A glycine, with no side chain to cover the helix beneath it, lies at the centre of this site on a transmembrane protein from Sphingomonadales. Alanines flank it on the same helical face, with mostly hydrophobic residues toward one end and polar and charged ones toward the other. The binder is a helical minibinder of 90 residues.

Target sequence: MYLEHLLLALAVQVLVARLTGNWWTGAALASAYFIGREAAQAEYRWIEQFGHGLRANMPWWGPFDLRVWPKLDQWIDWIGPLVGTCALAWLMTRKRRF

Starting binder sequence: SYYYEEMEKVIEKMKILLIELIKSFIKEKSPEKMEEKIIAIFILAYIFFHSIPTYTIFVKNPPSEEIKKQTLELMEKELIFMKELIKAVN

Computed backbone of the complex, before any changes:
Amino acid sequence: MYLEHLLLALAVQVLVARLTGNWWTGAALASAYFIGREAAQAEYRWIEQFGHGLRANMPWWGPFDLRVWPKLDQWIDWIGPLVGTCALAWLMTRKRRF
Amino acid sequence: SYYYEEMEKVIEKMKILLIELIKSFIKEKSPEKMEEKIIAIFILAYIFFHSIPTYTIFVKNPPSEEIKKQTLELMEKELIFMKELIKAVN
């Protein structure tokens, strides 16, 4: 579910911010998790659909090929965490300026 | 399986490098160096978290031996890159 991914990302961000003192480090770790996971899944789909089972046939842009991202869930699963954690980091650092 | 065992070893080394960089970031005092290390943390974390689901997908839906071999070779190159990036920001 989309909300679960965002809530987990924010929880990770808060923990990392507490440990490191930096909200942007938390955003980096949380967003990297979901982006890395979705990209790995997209690569596998590309190799099966267009690579004939060979990774060597996949160009560097293969996981970004729109043909392997047909479902909205695949997009929201990483965009939600990315936008959410970056927004929180911005809000928390903006708050310090005031 | 040999390829899965080797992939697990590379992933463990990637984890160690990511933790090392995070510890280095915690000690960093320079704002410019902090920004560089945050970007490096994202890159290392992306590589690490990309590798884990790749491994998990392969165990669940075993690909050809050639795909396993090519993937292990890529992961080993990524590990070398991660080491070089840590040197560059430290």

All structures and outcomes here are computed predictions, plausible but never checked by experiment. Each variant is compared with the parent, meaning the best design at that point.

The first variant carries F49T, in the binder's second helix. Relative to the parent, it does not alter the predicted association with the target. The phenylalanine rests against target Y33. Threonine keeps that contact and adds a hydrogen bond to the backbone of target A32. The new bond may compensate for the smaller side chain, or the ring may contribute little to begin with. The starting design remains the parent.

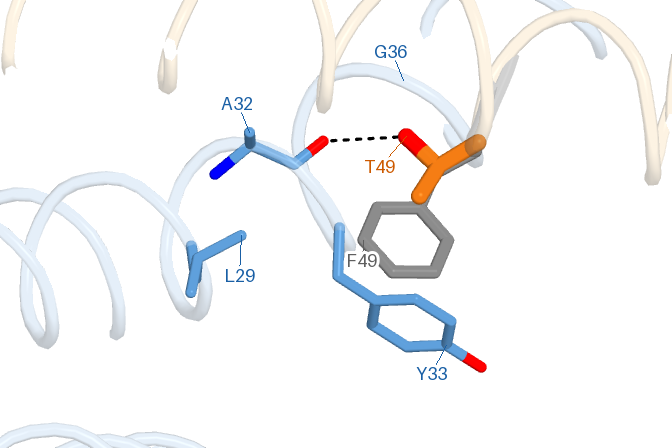
F49T is shown with the old side chain in gray, the new one in orange, and target L29, A32, Y33 and G36 in blue. Only one of the repeated predictions is pictured each time, with dashes for its possible hydrogen bonds; the text goes by what most predictions agree on, which may be fewer bonds.

Were the binder to take on F25T, in its first helix, the predicted result would be an improvement in binding. Binder F25 lies against target T20, N22 and T25, whereas the threonine only grazes the target's T25. Since contact shrinks, the contacts alone do not explain the gain. One possibility is that a rigid aromatic ring fits awkwardly here, and removing it lets the binder settle better. F25T is carried forward.

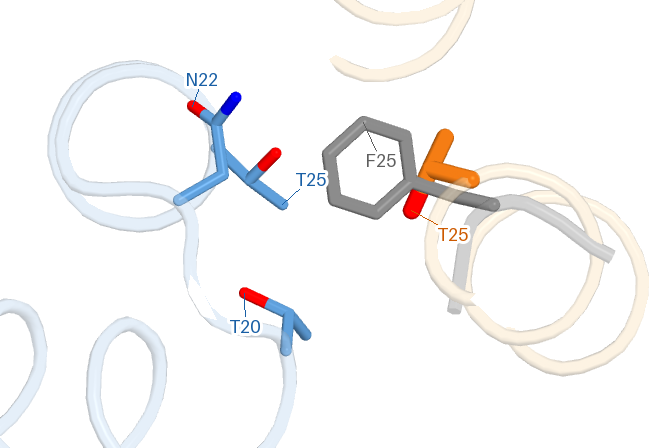
F25T on the binder is shown beside target T20, N22 and T25.

F49M is expected to weaken binding sharply. In this parent, binder F49 touches both A32 and Y33 of the target, while methionine keeps only Y33. Farther away, the hydrogen bond from binder T71 to target R55 disappears. Methionine offers neither the flat face of phenylalanine nor the backbone hydrogen bond of threonine, which may be why it suits this spot less than either. The parent keeps F49.

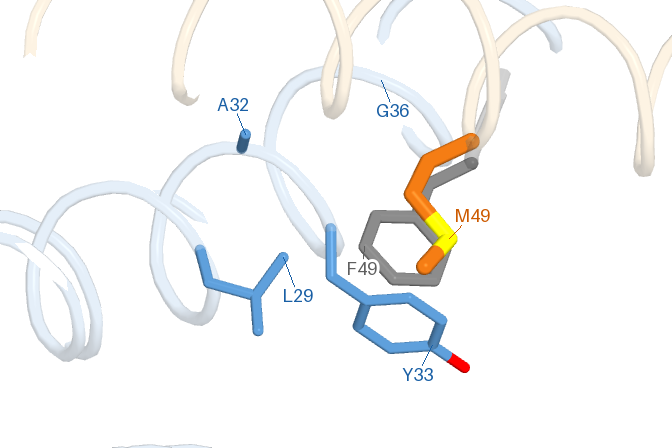
F49M is shown among target L29, A32, Y33 and G36.

Should the binder carry H50N, in the second helix, its predicted affinity will fall steeply. Binder H50 lies across the target's central glycine, G36, along with A39, A40 and E43, and forms a hydrogen bond to E43. With asparagine, the binder cannot be placed reliably on the target, so there are no new contacts to interpret. Histidine probably does a double job, covering a flat patch with its ring while reaching the carboxylate beyond it. A shorter amide may be unable to do both, and H50 stays.

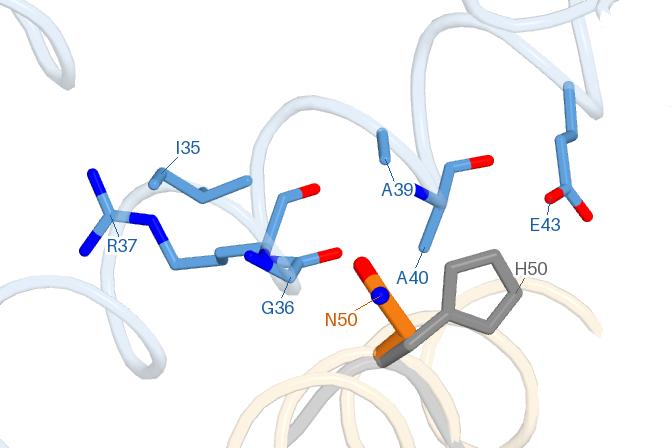
H50N is laid onto the parent's pose, with target I35, G36, R37, A39, A40 and E43.

Compared with the parent, I26W in the first helix weakens the modelled association. Both isoleucine and tryptophan sit against target T20, so the larger residue finds no new partner, and the contacts give no clear cause for the loss. The broad, rigid indole may be hard to accommodate at this edge of the site. The edit is dropped.

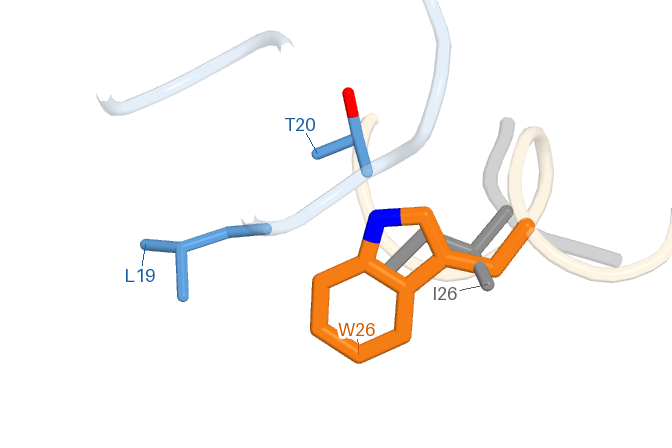
I26W is shown next to target L19 and T20.

If the binder took on P53E, in the second helix, the expected result would be stronger binding. Proline contacts target R37 and A40. Glutamate keeps both and extends to target Q41, with which it forms a hydrogen bond. Proline also lacks the backbone amide hydrogen that a regular helix uses, so the benefit could come from a better helix, the new bond, or both.

The hydrogen bond from binder T71 to target R55 is lost here too, which suggests that its loss alone does not account for the outcome of F49M. P53E joins F25T in the parent.

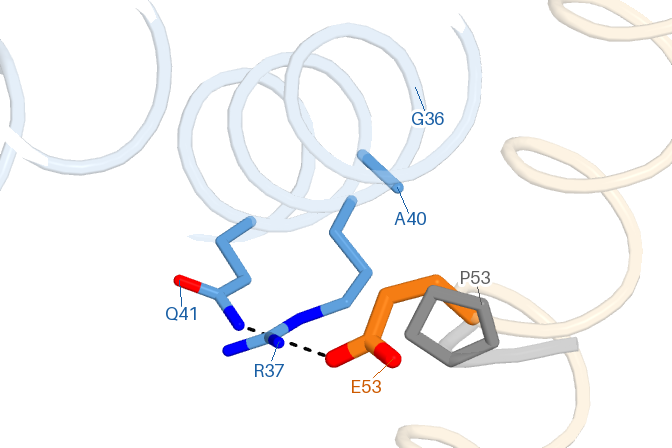
P53E is shown with target G36, R37, A40 and Q41.

The binder edit T25M is expected to leave binding as it is. Where threonine only brushes the target's T25, methionine settles against both that residue and target N22, and binder I41 also gains contact with target T25. Restoring contact at this edge thus brings no evident benefit. A flexible chain seems to be tolerated where the original ring is less welcome. The parent retains threonine.

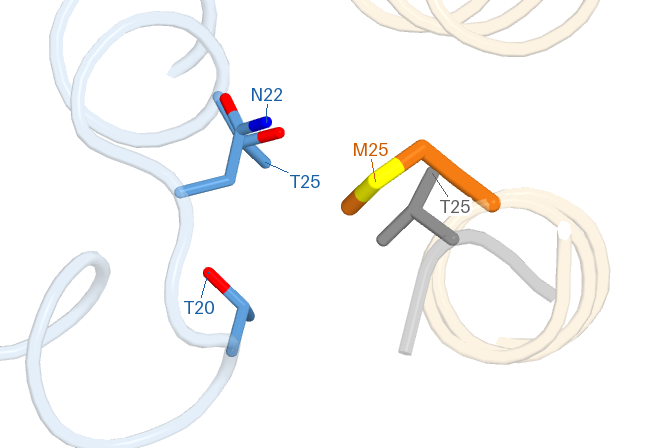
T25M on the binder is shown near target T20, N22 and T25.

Should the binder carry I38V, early in the second helix, its computed affinity will hold steady. Isoleucine and valine both lean on target W24. They share a branched, hydrophobic shape, and the extra carbon of isoleucine appears unnecessary for meeting the indole. With nothing gained, I38 stays.

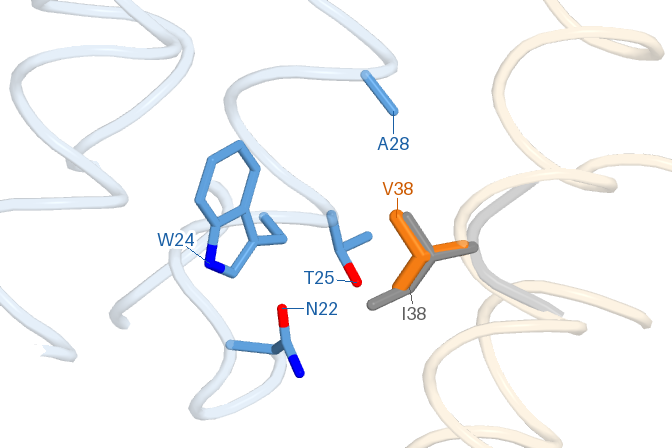
I38V is shown with target N22, W24, T25 and A28.

Relative to the parent, the binder edit T25S makes no difference to the predicted association. Serine, like threonine, makes only glancing contact with the target's T25. Threonine, methionine and serine all fare alike, so the gain from F25T most likely reflects the removal of phenylalanine more than any special property of its replacement. The parent is unchanged.

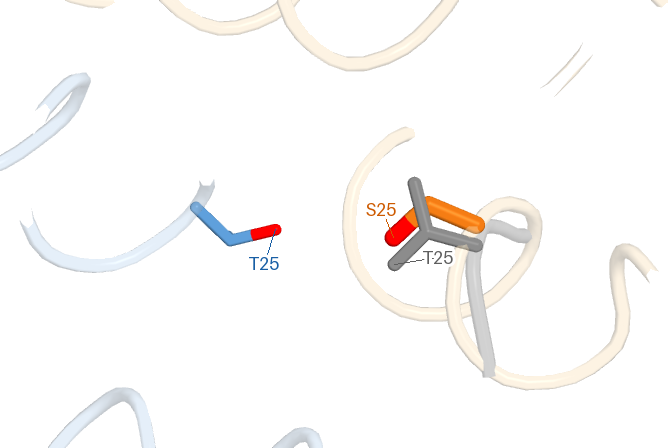
T25S on the binder is shown opposite the target's T25.

Were the first helix to take on L18R, the predicted result would be weaker binding. Binder L18 meets target L29 in a leucine-to-leucine contact, which arginine scarcely maintains. The edit also brings a long, positively charged side chain to a hydrophobic spot where it makes no salt bridge, a plausible source of the penalty. L18 is retained.

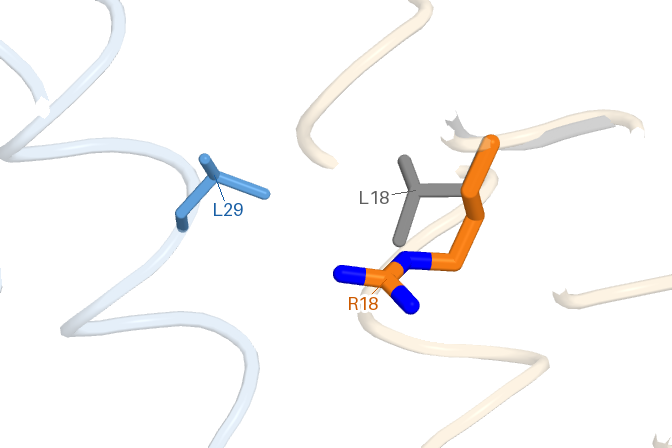
L18R is shown beside target L29.

I22M, one turn along the same helix, is expected to leave binding unchanged. Isoleucine contacts target L29, and methionine preserves that contact while also reaching target V16. The added hydrophobic contact may be too peripheral to matter, or it may be offset by the cost of ordering a flexible chain. The parent keeps I22.

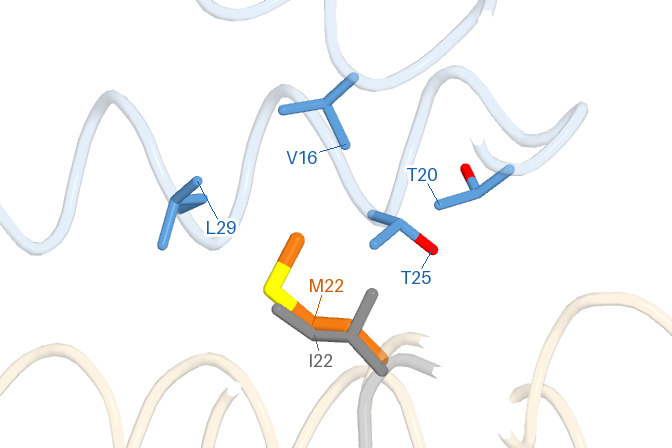
I22M is shown with target V16, T20, T25 and L29.

If the binder carries F42M, in the second helix, its modelled affinity will stay about level. The phenylalanine spans target A28, A32 and I35, while methionine touches only A28. Even with that narrower footprint, another sizeable nonpolar side chain apparently serves, so an aromatic ring does not seem essential here. The edit is not carried forward.

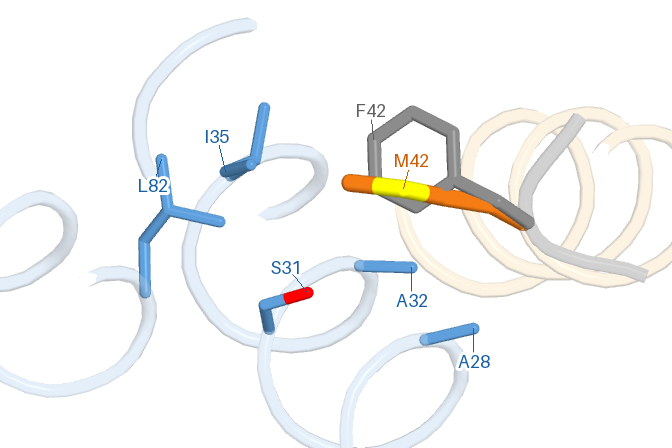
F42M is shown among target A28, S31, A32, I35 and L82.

Set against the parent, F42Y greatly weakens the predicted association. Tyrosine keeps the contact with target A28 and forms a hydrogen bond to target S31, but gives up A32 and I35. Methionine loses those same contacts without penalty, so their loss is unlikely to be the whole explanation. The hydroxyl may force the rigid ring into a poor position, or cost more to strip of water than its new bond repays. F42 stays in the parent.

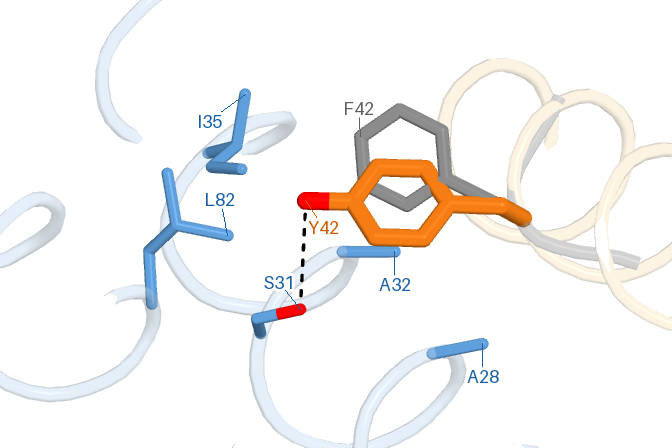
F42Y is shown with target A28, S31, A32, I35 and L82.

Were the binder to adopt Y46F, one turn farther on, no change in binding would be expected. Either ring covers target I35, G36 and A39. The glycine leaves a shallow surface that an aromatic face can approach closely, and the ring appears to supply the useful contact with or without its hydroxyl. The parent retains Y46.

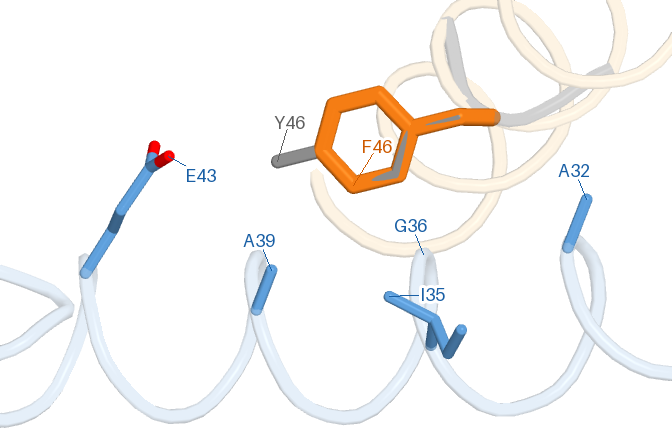
Y46F is shown against target A32, I35, G36, A39 and E43.

I67L, in the third helix, is expected to improve binding. Isoleucine rests on G53 and L54 in a target loop, whereas leucine engages target I47 and R55. Other contacts appear around it: binder F58 meets target Y44, binder E66 meets target L54, and binder Q70 forms a hydrogen bond to the backbone of target R55.

Leucine has the same atoms as isoleucine but branches one carbon farther from the backbone. That change in shape may let this whole end of the binder seat more closely. I67L is carried forward with F25T and P53E.

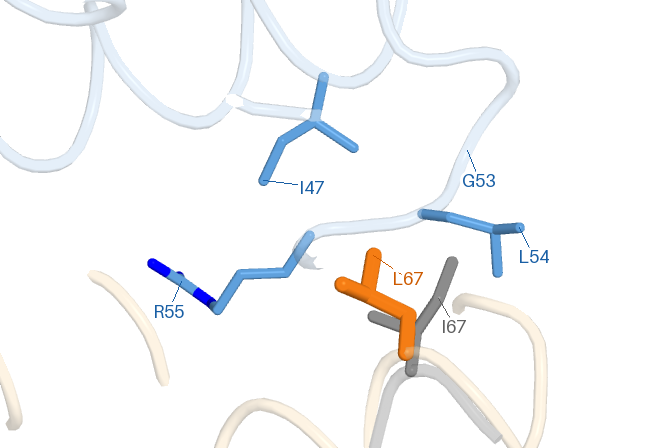
I67L is shown with target I47, G53, L54 and R55.

Should the binder carry L18Q, its predicted affinity will remain about the same. Glutamine keeps little of the leucine's contact with target L29, and binder F49 also loses touch with target A32. Glutamine and arginine both withdraw from L29, yet only arginine is penalized. Although the parents differ, this points to arginine's charge or length as the likelier problem. The parent keeps L18.

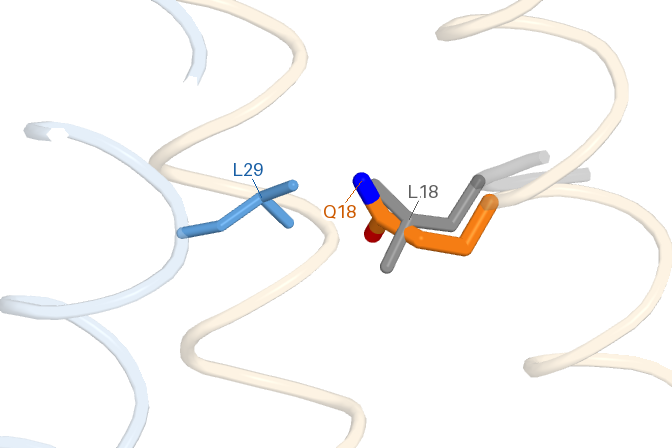
L18Q is shown next to target L29.

I26M is expected to leave binding where it stands. In this parent, binder I26 only skims target L19 and T20, while methionine makes fuller contact with T20. Tryptophan also reaches T20 but fares worse than its own parent, which suggests that this edge accepts a slender, flexible chain more readily than a bulky ring. The edit is not kept.

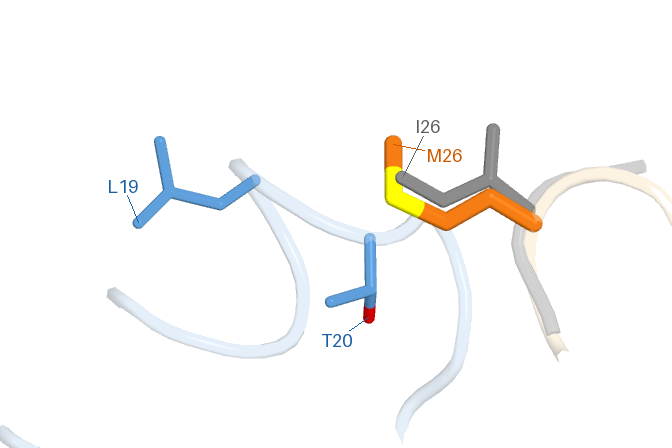
I26M is shown beside target L19 and T20.

The best design overall is F25T+P53E+I67L. It is predicted to bind far better than the starting design, and its interface is modelled with confidence. In that model, the hydrogen bond between binder T71 and target R55 is present again.

Final binder sequence: SYYYEEMEKVIEKMKILLIELIKSTIKEKSPEKMEEKIIAIFILAYIFFHSIETYTIFVKNPPSEELKKQTLELMEKELIFMKELIKAVN

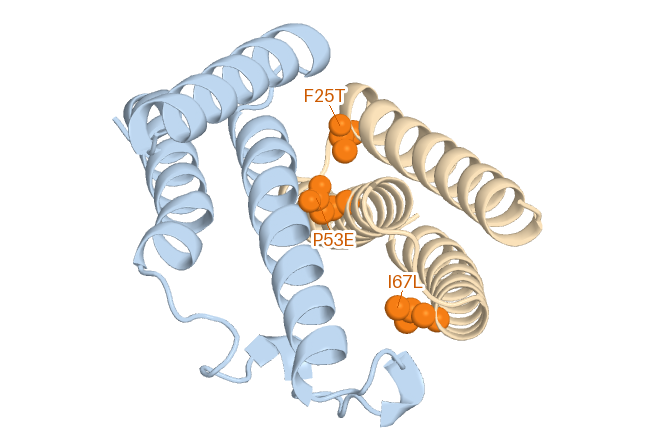
The whole final complex is shown with the target in pale blue, the binder in pale orange, and the side chains of F25T+P53E+I67L as orange spheres.

The predictions favor a binder whose second helix lays broad side chains over the target's small residues, from A28 through G36 to A40. Binder position 42 suits a nonpolar residue, phenylalanine or methionine, and position 46 takes tyrosine or phenylalanine equally well. Position 49 accepts phenylalanine, or a threonine that bonds to the target backbone. Toward the polar end, the favored residues are histidine at 50, bonding to target E43, and glutamate in place of proline at 53, bonding to target Q41. On the third helix, leucine is preferred at 67, against target I47 and R55, with binder Q70 and T71 hydrogen bonding nearby.

At the other end of the site, the predictions ask mainly for a comfortable fit. Binder position 18 accepts leucine or glutamine, 22 and 26 accept isoleucine or methionine, 25 accepts threonine, serine or methionine, and 38 accepts isoleucine or valine. They disfavor large aromatic rings at 25 and 26 and arginine at 18. The largest predicted losses, and so the choices most worth avoiding, lie along the second helix: tyrosine at 42, methionine at 49 and asparagine at 50.